The target is a MoaD/ThiS family protein from a Planctomycetaceae bacterium, and the site poses a mixed problem. Greasy strand residues sit beside arginines on one side and acidic loop residues on another. A binder has to cover the nonpolar surface without stranding polar groups or setting like charges against each other. The binder here is a nanobody, and both chains are numbered sequentially as shown, not by an antibody scheme.

Target sequence: MSITVEFFGLARKRAGVASIEIDAHTIGTAFDVLESLLPKWADACLDDGHLKRSFLANVNSRTFVNDRNQPLQDGDHLLILAADVGG

Starting nanobody: QVQLQESGGGLVQAGGSLRLSCTTSGLTLRSDILSWFRQAPGEEREFVGAIDISDGKKDYADSVKGRFTISRDNAKNTFYLQMNSLKTEDTAVYYCAAVQLSDDDTREYDDYWGQGTQVTVSS

Computed backbone of the complex, before any changes:
């Protein structure tokens, strides 16, 4: 199952890429995979497997999500939003 | 009772400018971020930009960087999207969205969306 993760603001700066495709079935699995692949992103954006307060996750530009158990479908577009591009 | 309402859409020629407003009411906003999205006919909805409500920092999608600016009215619960150097591909319904964390604020979002305002850019 493949999803696309797209990063904005500080999340994008710390990820070092605009987007990445990963295999994940839930939001929580997606964060765990991203932590493994993009540790600088995880250090900036995650606290104990959850997004820090300054970041939001959105699925398919439709639904903001914060539940690690939220299911994902093949082809989903997970946006990691932040309002700060960094200094 | 929480409401978001977009306004300011309309018809504009390519190269022109338009300013959209998002008025919030009934909101005890706990989210740090207010976002703008858009959806063109036959297309998926896409992210346009966001503002961190607490400190005013902003980010934008690559397709609009340098042309669009988000701002906030100091005295009011109104957020703006200033759109300059408009292109025909900017034609879409524009939505504002805000997130309010639940009472146990680390676990769930309640998200709020406006009804949308149409922007049409003619060549």
């Amino acid at each position: 199952m493949s999803i696309t993760v797209e990063f904005f603001g500080l999340a994008r700066k710390r990820a070092g890429v605009a987007s990445i495709e990963i295999d994940a079935h839930t939001i929580g699995t997606a964060f765990d995979v991203l932590e493994s692949l993009l540790p600088k992103w995880a250090d900036a954006c995650l606290d104990d497997g959850h997004l820090k307060r300054s970041f939001l996750a959105n699925v398919n530009s439709r639904t903001f999500v914060n539940d690690r158990n939220q299911p994902l479908q093949d082809g989903d577009h997970l946006l990691i939003l932040a309002a700060d591009v960094g200094g | 009772q929480v409401q978001l309402q977009e306004s300011g859409g309309g018809l504009v020629q390519a190269g022109g400018s338009l300013r959209l407003s998002c008025t919030t009411s009934g909101l005890t906003l706990r989210s740090d971020i207010l976002s703008w999205f858009r959806q063109a006919p036959g297309e998926e909805r896409e992210f346009v930009g966001a503002i961190d409500i607490s400190d005013g920092k902003k980010d934008y999608a690559d397709s609009v960087k340098g042309r669009f600016t988000i701002s906030r009215d100091n005295a009011k619960n109104t957020f703006y999207l200033q759109m300059n150097s408009l292109k025909t591909e900017d034609t879409a319904v524009y939505y504002c969205a805000a997130v309010q964390l639940s009472d146990d604020d680390t676990r769930e979002y309640d998200d709020y969306w406006g009804q949308g305002t149409q922007v049409t850019v003619s060549s």

In the starting complex, binder residues V99 and Y109 (both CDR3) and I33 (CDR1) cover target residues L56 and F64. Binder D62 forms a salt bridge with target R12, while binder R45 lies uncomfortably close to target R62, which carries the same charge. Structures and binding effects alike are computed estimates, not measurements, and would need to be confirmed by experiment.

## Trial 1: I33Q + T106D

This mutant changes I33 in CDR1 and T106 in CDR3, and its predicted affinity is about level with the starting design, which remains the parent sequence. Q33 still packs against target L56, as I33 did. T106 hardly meets the target, but D106 forms a salt bridge with R53. Elsewhere, binder D59 loses its packing on G9, which may offset the new charge pairing.

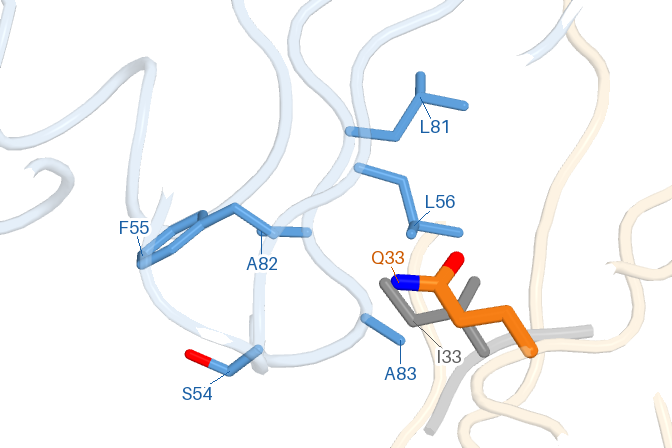
I33Q in close-up, with the old side chain gray, the new one orange and target residues S54, F55, L56, L81, A82 and A83 blue. Each close-up shows one of several predicted models, with close polar atoms joined by dashes; only those that persist from model to model count as bonds in the text.

## Trial 2: L101S + Y109E

Two CDR3 substitutions, L101S and Y109E, give a better predicted binder, and the pair becomes the new parent sequence. Position 101 has no lasting target contact before or after. Y109 packs on L56, F64, V65 and N66; E109 gives all of that up. In return, the backbone of L29 hydrogen-bonds to R53, and R45 is no longer crowded against R62. Easing that repulsion may help, but the contacts do not fully explain the gain.

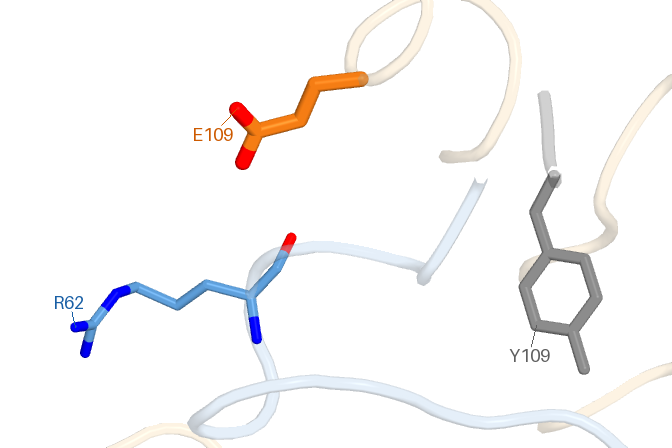
Y109E, with the old binder laid onto the new pose and target R62 drawn.

## Trial 3: S101L + D111Q

Restoring leucine at 101 and replacing D111, also in CDR3, makes a poorer predicted binder, so the parent sequence stands. L101 now packs on R53, and Q111 packs on F64 and hydrogen-bonds to its backbone; neither parent residue had a steady contact. However, L29, R30 and S31 all lose hydrogen bonds to R53, and R45 again sits close to R62. The new contacts probably do not repay those losses.

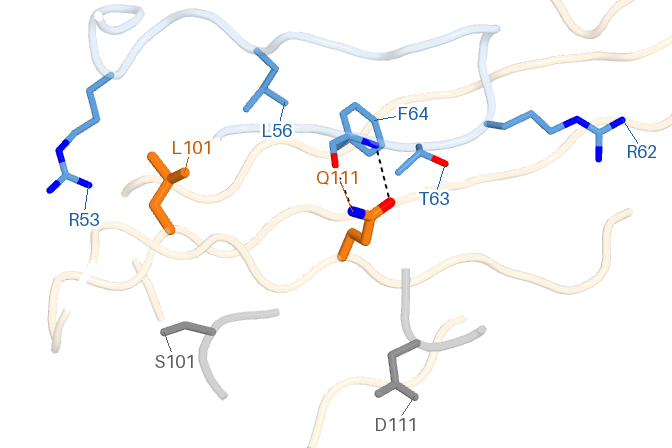
S101L and D111Q, with the old binder laid onto the new pose and target residues R53, L56, R62, T63 and F64 drawn.

## Trial 4: D103P + T106D

With D103P and T106D, both in CDR3, predicted affinity falls sharply and the parent sequence is kept. Neither D103 nor T106 touches the target steadily in the parent, and the model finds no dependable placement for the mutant, so there are no new contacts to interpret. Proline's rigidity may disturb the loop, though the pairing cannot show which substitution does the harm.

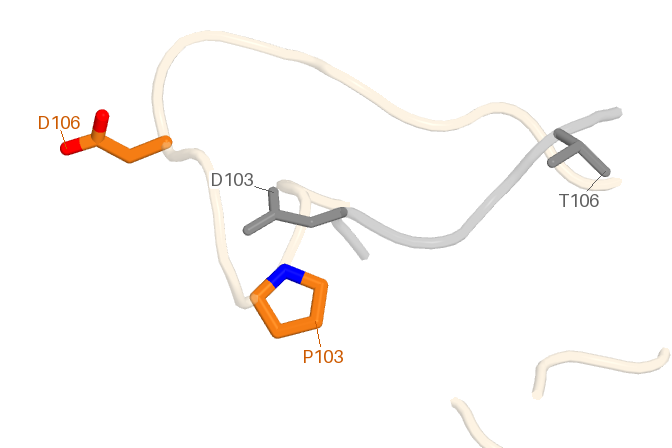
D103P and T106D, with the mutant laid onto the earlier design's pose and no target residue close enough to be drawn.

## Trial 5: T106D + E109F

T106D returns, now beside E109F in the same loop, and the result is a far poorer predicted binder; the parent sequence does not change. On paper the contacts look attractive: D106 forms a salt bridge with R53, and F109 packs on F64, V65 and N66 where E109 touched nothing steadily. Hydrogen bonds from L29 and S31 to R53 disappear, as does I33's packing on S54. These losses seem too small to account for so large a drop.

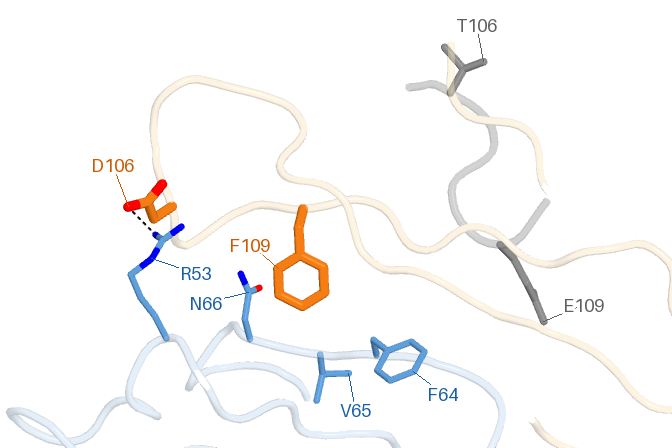
T106D and E109F, with the old binder laid onto the new pose and target residues R53, F64, V65 and N66 drawn.

## Trial 6: I33Q + D111Q

Combining I33Q in CDR1 with D111Q in CDR3 produces a large fall in predicted affinity, and the parent sequence holds. There, I33 packs on S54, F55, L56 and A82, while D111 has no steady contact. The mutant's binding arrangement cannot be modelled reliably, so what the glutamines do at the interface, and which one matters, stays open.

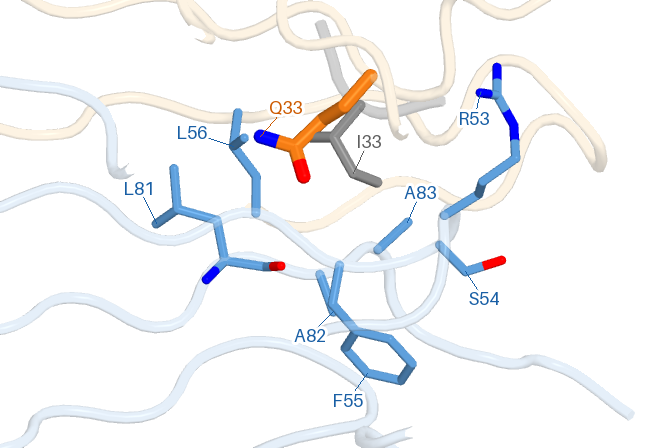
I33Q, with the mutant laid onto the earlier design's pose and target residues R53, S54, F55, L56, L81, A82 and A83 drawn.

## Trial 7: L29G + K58T

L29G in CDR1 together with K58T in CDR2 is a much poorer predicted binder, leaving the parent sequence in place. The backbone of L29 hydrogen-bonds to R53, and K58 shares a backbone-to-backbone hydrogen bond with D84. No trustworthy complex emerges for the mutant. Losing lysine's positive charge near acidic D84 may contribute, but the two effects cannot be separated.

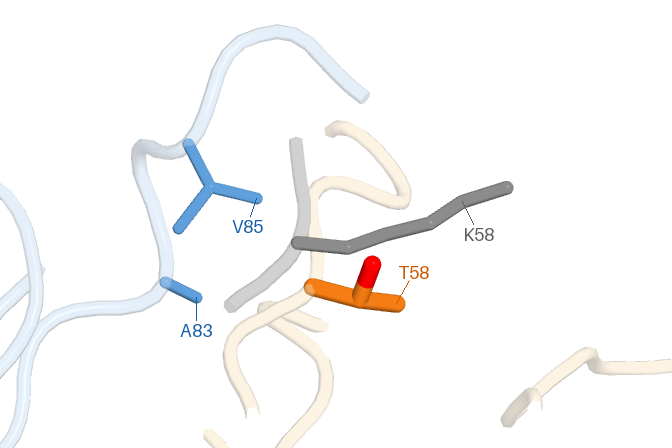
K58T in close-up, with target residues A83 and V85 drawn.

## Trial 8: K57Q + D59H

In CDR2, K57Q and D59H together bring a steep drop in predicted affinity, and the parent sequence carries on. K57 packs on acidic D84; D59 packs on G9 and A83 and hydrogen-bonds to the backbone of G9. Again the mutant has no well-defined modelled pose. Both substitutions alter charge, and removing the lysine opposite D84 is one plausible cost.

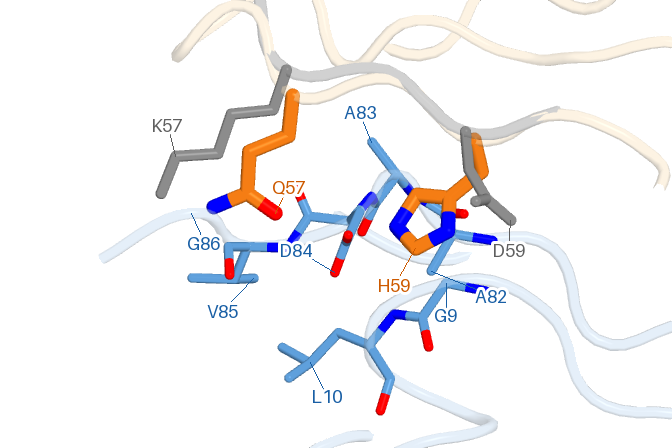
K57Q and D59H, with the mutant laid onto the earlier design's pose and target residues G9, L10, A82, A83, D84, V85 and G86 drawn.

## Trial 9: D52I + E109F

D52I in CDR2, paired with E109F in CDR3, is a better predicted binder and becomes the parent sequence. D52 only grazes S54 and A83, whereas I52 packs on A82 and A83. F109 covers L56, F64, V65 and N66. The pose shifts: Q39 gains a hydrogen bond to R62, while L29, R30 and S31 give up theirs to R53. Matching nonpolar side chains to nonpolar surface probably helps, though the credit is shared.

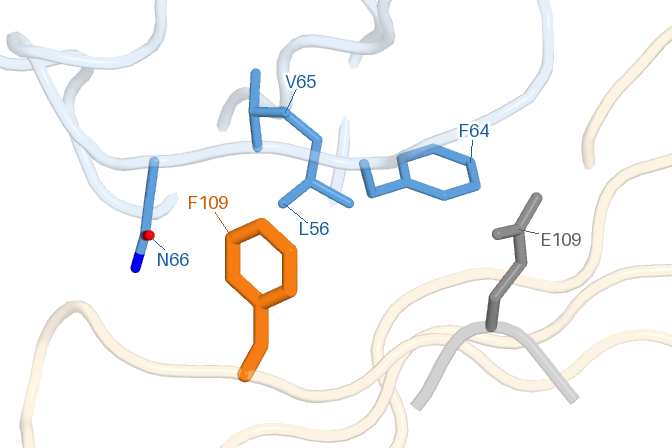
E109F, with the old binder laid onto the new pose and target residues L56, F64, V65 and N66 drawn.

## Trial 10: D59N + F109Y + D111S

This triple mutant, with D59N in CDR2 and F109Y and D111S in CDR3, is a far poorer predicted binder, so the parent sequence remains. N59 keeps D59's contacts with F8 and G9. Y109 loses F64 but hydrogen-bonds to the backbone of V65. S111 still packs on F64 without D111's hydrogen bond to its backbone, and S54 loses its bond to D84. Serine's smaller size may be part of the cost.

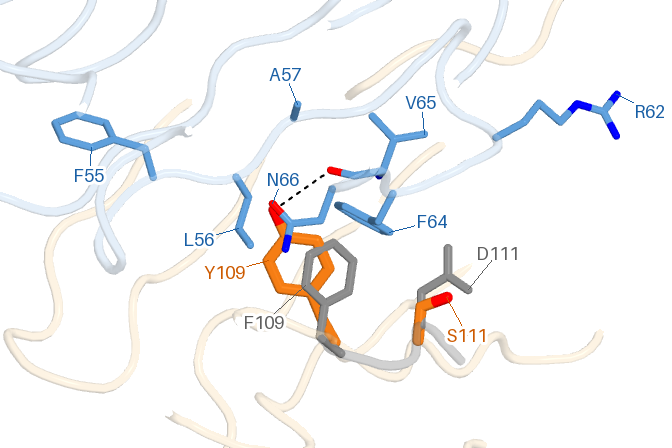
F109Y and D111S in close-up, with target residues F55, L56, A57, R62, F64, V65 and N66 drawn.

## Trial 11: I33Q + D111Q

I33Q and D111Q are tried again, now alongside I52 and F109, and predicted affinity rises; this mutant is the new parent sequence. Q33 keeps its packing on L56 and adds a hydrogen bond to the backbone of A82, while I33's contacts with F64 and A83 go. Q111 preserves D111's packing on F64 and hydrogen bond to its backbone. Glutamine's polarity, which isoleucine lacks, plausibly helps at 33. The same pair fares badly in trial 6, so the surrounding sequence matters.

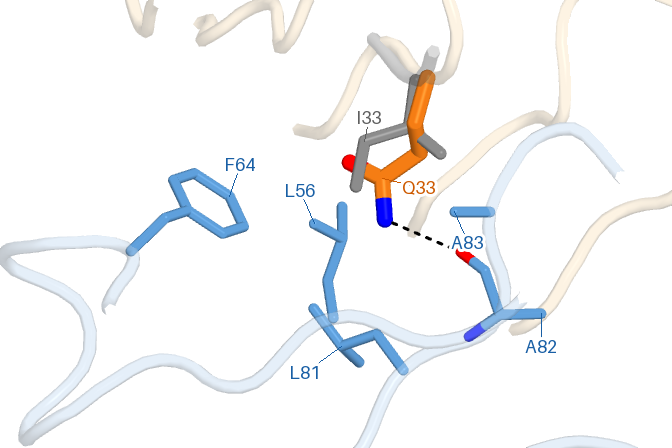
I33Q in close-up, with target residues L56, F64, L81, A82 and A83 drawn.

## Trial 12: S101E + R107K

Two CDR3 substitutions, S101E and R107K, send predicted affinity down steeply, and the parent sequence is retained. E101 gains a salt bridge with R53 and packs on G86. R107, however, has a salt bridge with D47, packing on H50 and a hydrogen bond to the backbone of L51; K107 keeps only the backbone hydrogen bond to N66. Lysine has the same charge but apparently cannot replace arginine's wider set of contacts.

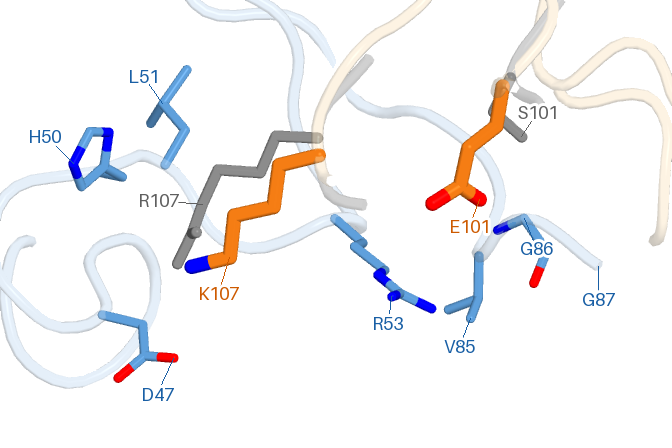
S101E and R107K in close-up, with target residues D47, H50, L51, R53, V85, G86 and G87 drawn.

## Trial 13: D32K + V99H

With D32K in CDR1 and V99H in CDR3, the mutant is a much poorer predicted binder and the parent sequence stays. K32 still packs on D84 but loses D32's backbone-to-backbone hydrogen bond with it. H99 touches L56 and F64, just as V99 does, while F109 lets go of L56. Histidine's greater polarity may suit that greasy patch less well, but the joint change leaves this uncertain.

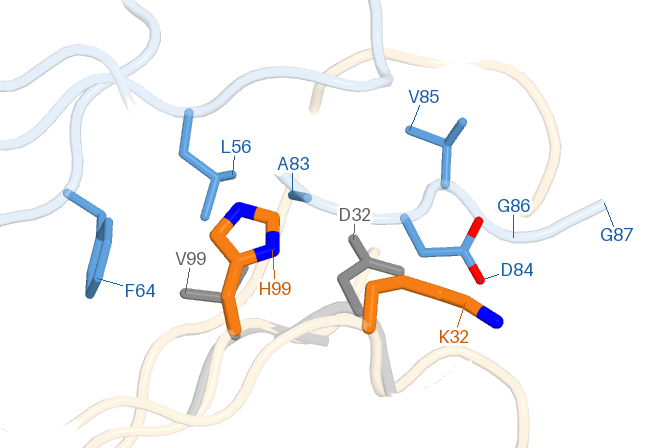
D32K and V99H in close-up, with target residues L56, F64, A83, D84, V85, G86 and G87 drawn.

## Trial 14: S35P + F109L

S35P in CDR1 and F109L in CDR3 together cause a large loss of predicted affinity; the parent sequence is unchanged. P35 packs on F64, which S35 hardly reaches. L109 retains F64, V65 and N66 but loses L56, and S54's hydrogen bond to D84 also goes. Leucine is smaller than phenylalanine and not aromatic, which may explain the thinner coverage.

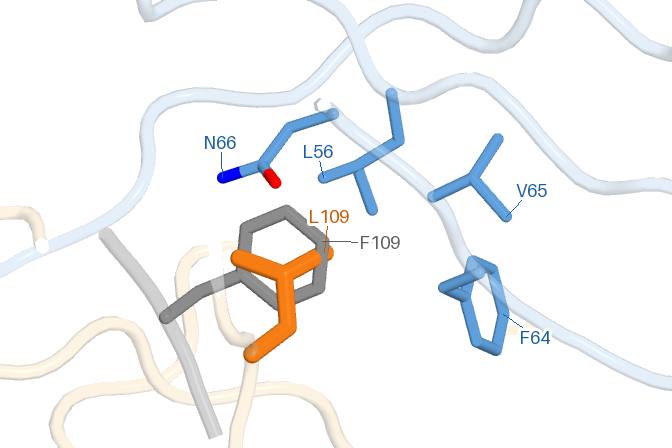
F109L in close-up, with target residues L56, F64, V65 and N66 drawn.

## Trial 15: Q33F + Q111N

Q33F in CDR1 and Q111N in CDR3 yield a far poorer predicted binder, and the parent sequence is kept. F33 still packs on L56 but loses Q33's hydrogen bond to the backbone of A82, which a phenylalanine side chain cannot make. N111 retains both of Q111's contacts with F64. Packing by I52 on D84 and by W113 on F64 is lost as well.

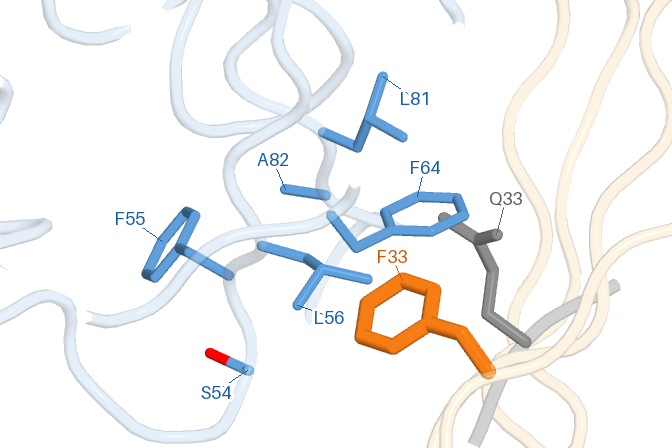
Q33F in close-up, with target residues S54, F55, L56, F64, L81 and A82 drawn.

## Trial 16: L29G + S31I + S101L

L29G and S31I in CDR1, joined by S101L in CDR3, give a better predicted binder, which replaces the parent sequence. Positions 29 and 31 have no steady contact before or after. L101, by contrast, packs on R53, A83 and D84, where S101 reaches nothing steadily. Q33 also packs on A83, and the backbone of S102 hydrogen-bonds to R53. Leucine's larger nonpolar side chain probably helps cover A83, but the other two substitutions may contribute.

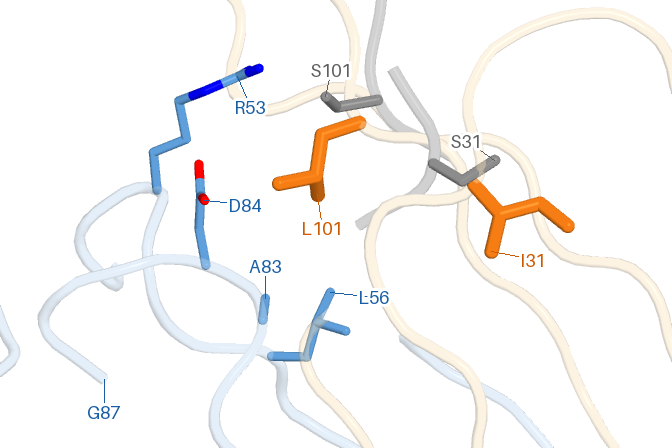
S31I and S101L in close-up, with target residues R53, L56, A83, D84 and G87 drawn.

## The best design

The last mutant is the best of the run, and a far better predicted binder than the starting design. It differs from the start by L29G, S31I, I33Q, D52I, Y109F and D111Q; position 101 is leucine again.

Final nanobody: QVQLQESGGGLVQAGGSLRLSCTTSGLTGRIDQLSWFRQAPGEEREFVGAIIISDGKKDYADSVKGRFTISRDNAKNTFYLQMNSLKTEDTAVYYCAAVQLSDDDTREFDQYWGQGTQVTVSS

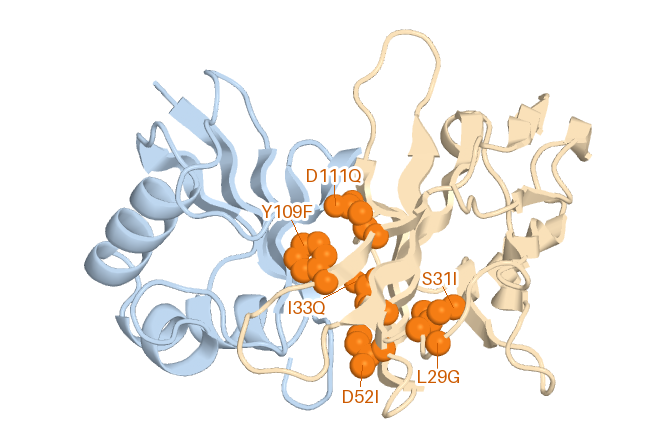
The whole final complex, with the target pale blue, the binder pale orange and the side chains that differ from the start shown as orange spheres.

## What this target wants from a binder

The predictions favor a nonpolar center with well-placed polar contacts around it. Binder F109 and V99 cover target L56 and F64, and an aromatic residue at 109 looks best once I52 is present: the mutants carrying tyrosine or leucine there fare far worse, though never as single changes. I52 suits the alanines at 82 and 83. L101 extends that cover, but only in the later background.

Around this center, the predictions favor side chains that can hydrogen-bond to the target's backbone: glutamine at 33 for A82, and glutamine at 111 for F64. Both depend on context, since the same pair fails without I52 and F109. R107 is worth keeping for D47, H50 and L51, and D62 for its salt bridge with R12.

Some changes are best avoided. T106D never improves a design, even when it pairs with R53, and a new salt bridge from E101 does not rescue its mutant either. The mutants that alter K57 or K58, near acidic D84, also do badly. Because substitutions always came in groups, these are leads to test one at a time, not settled rules.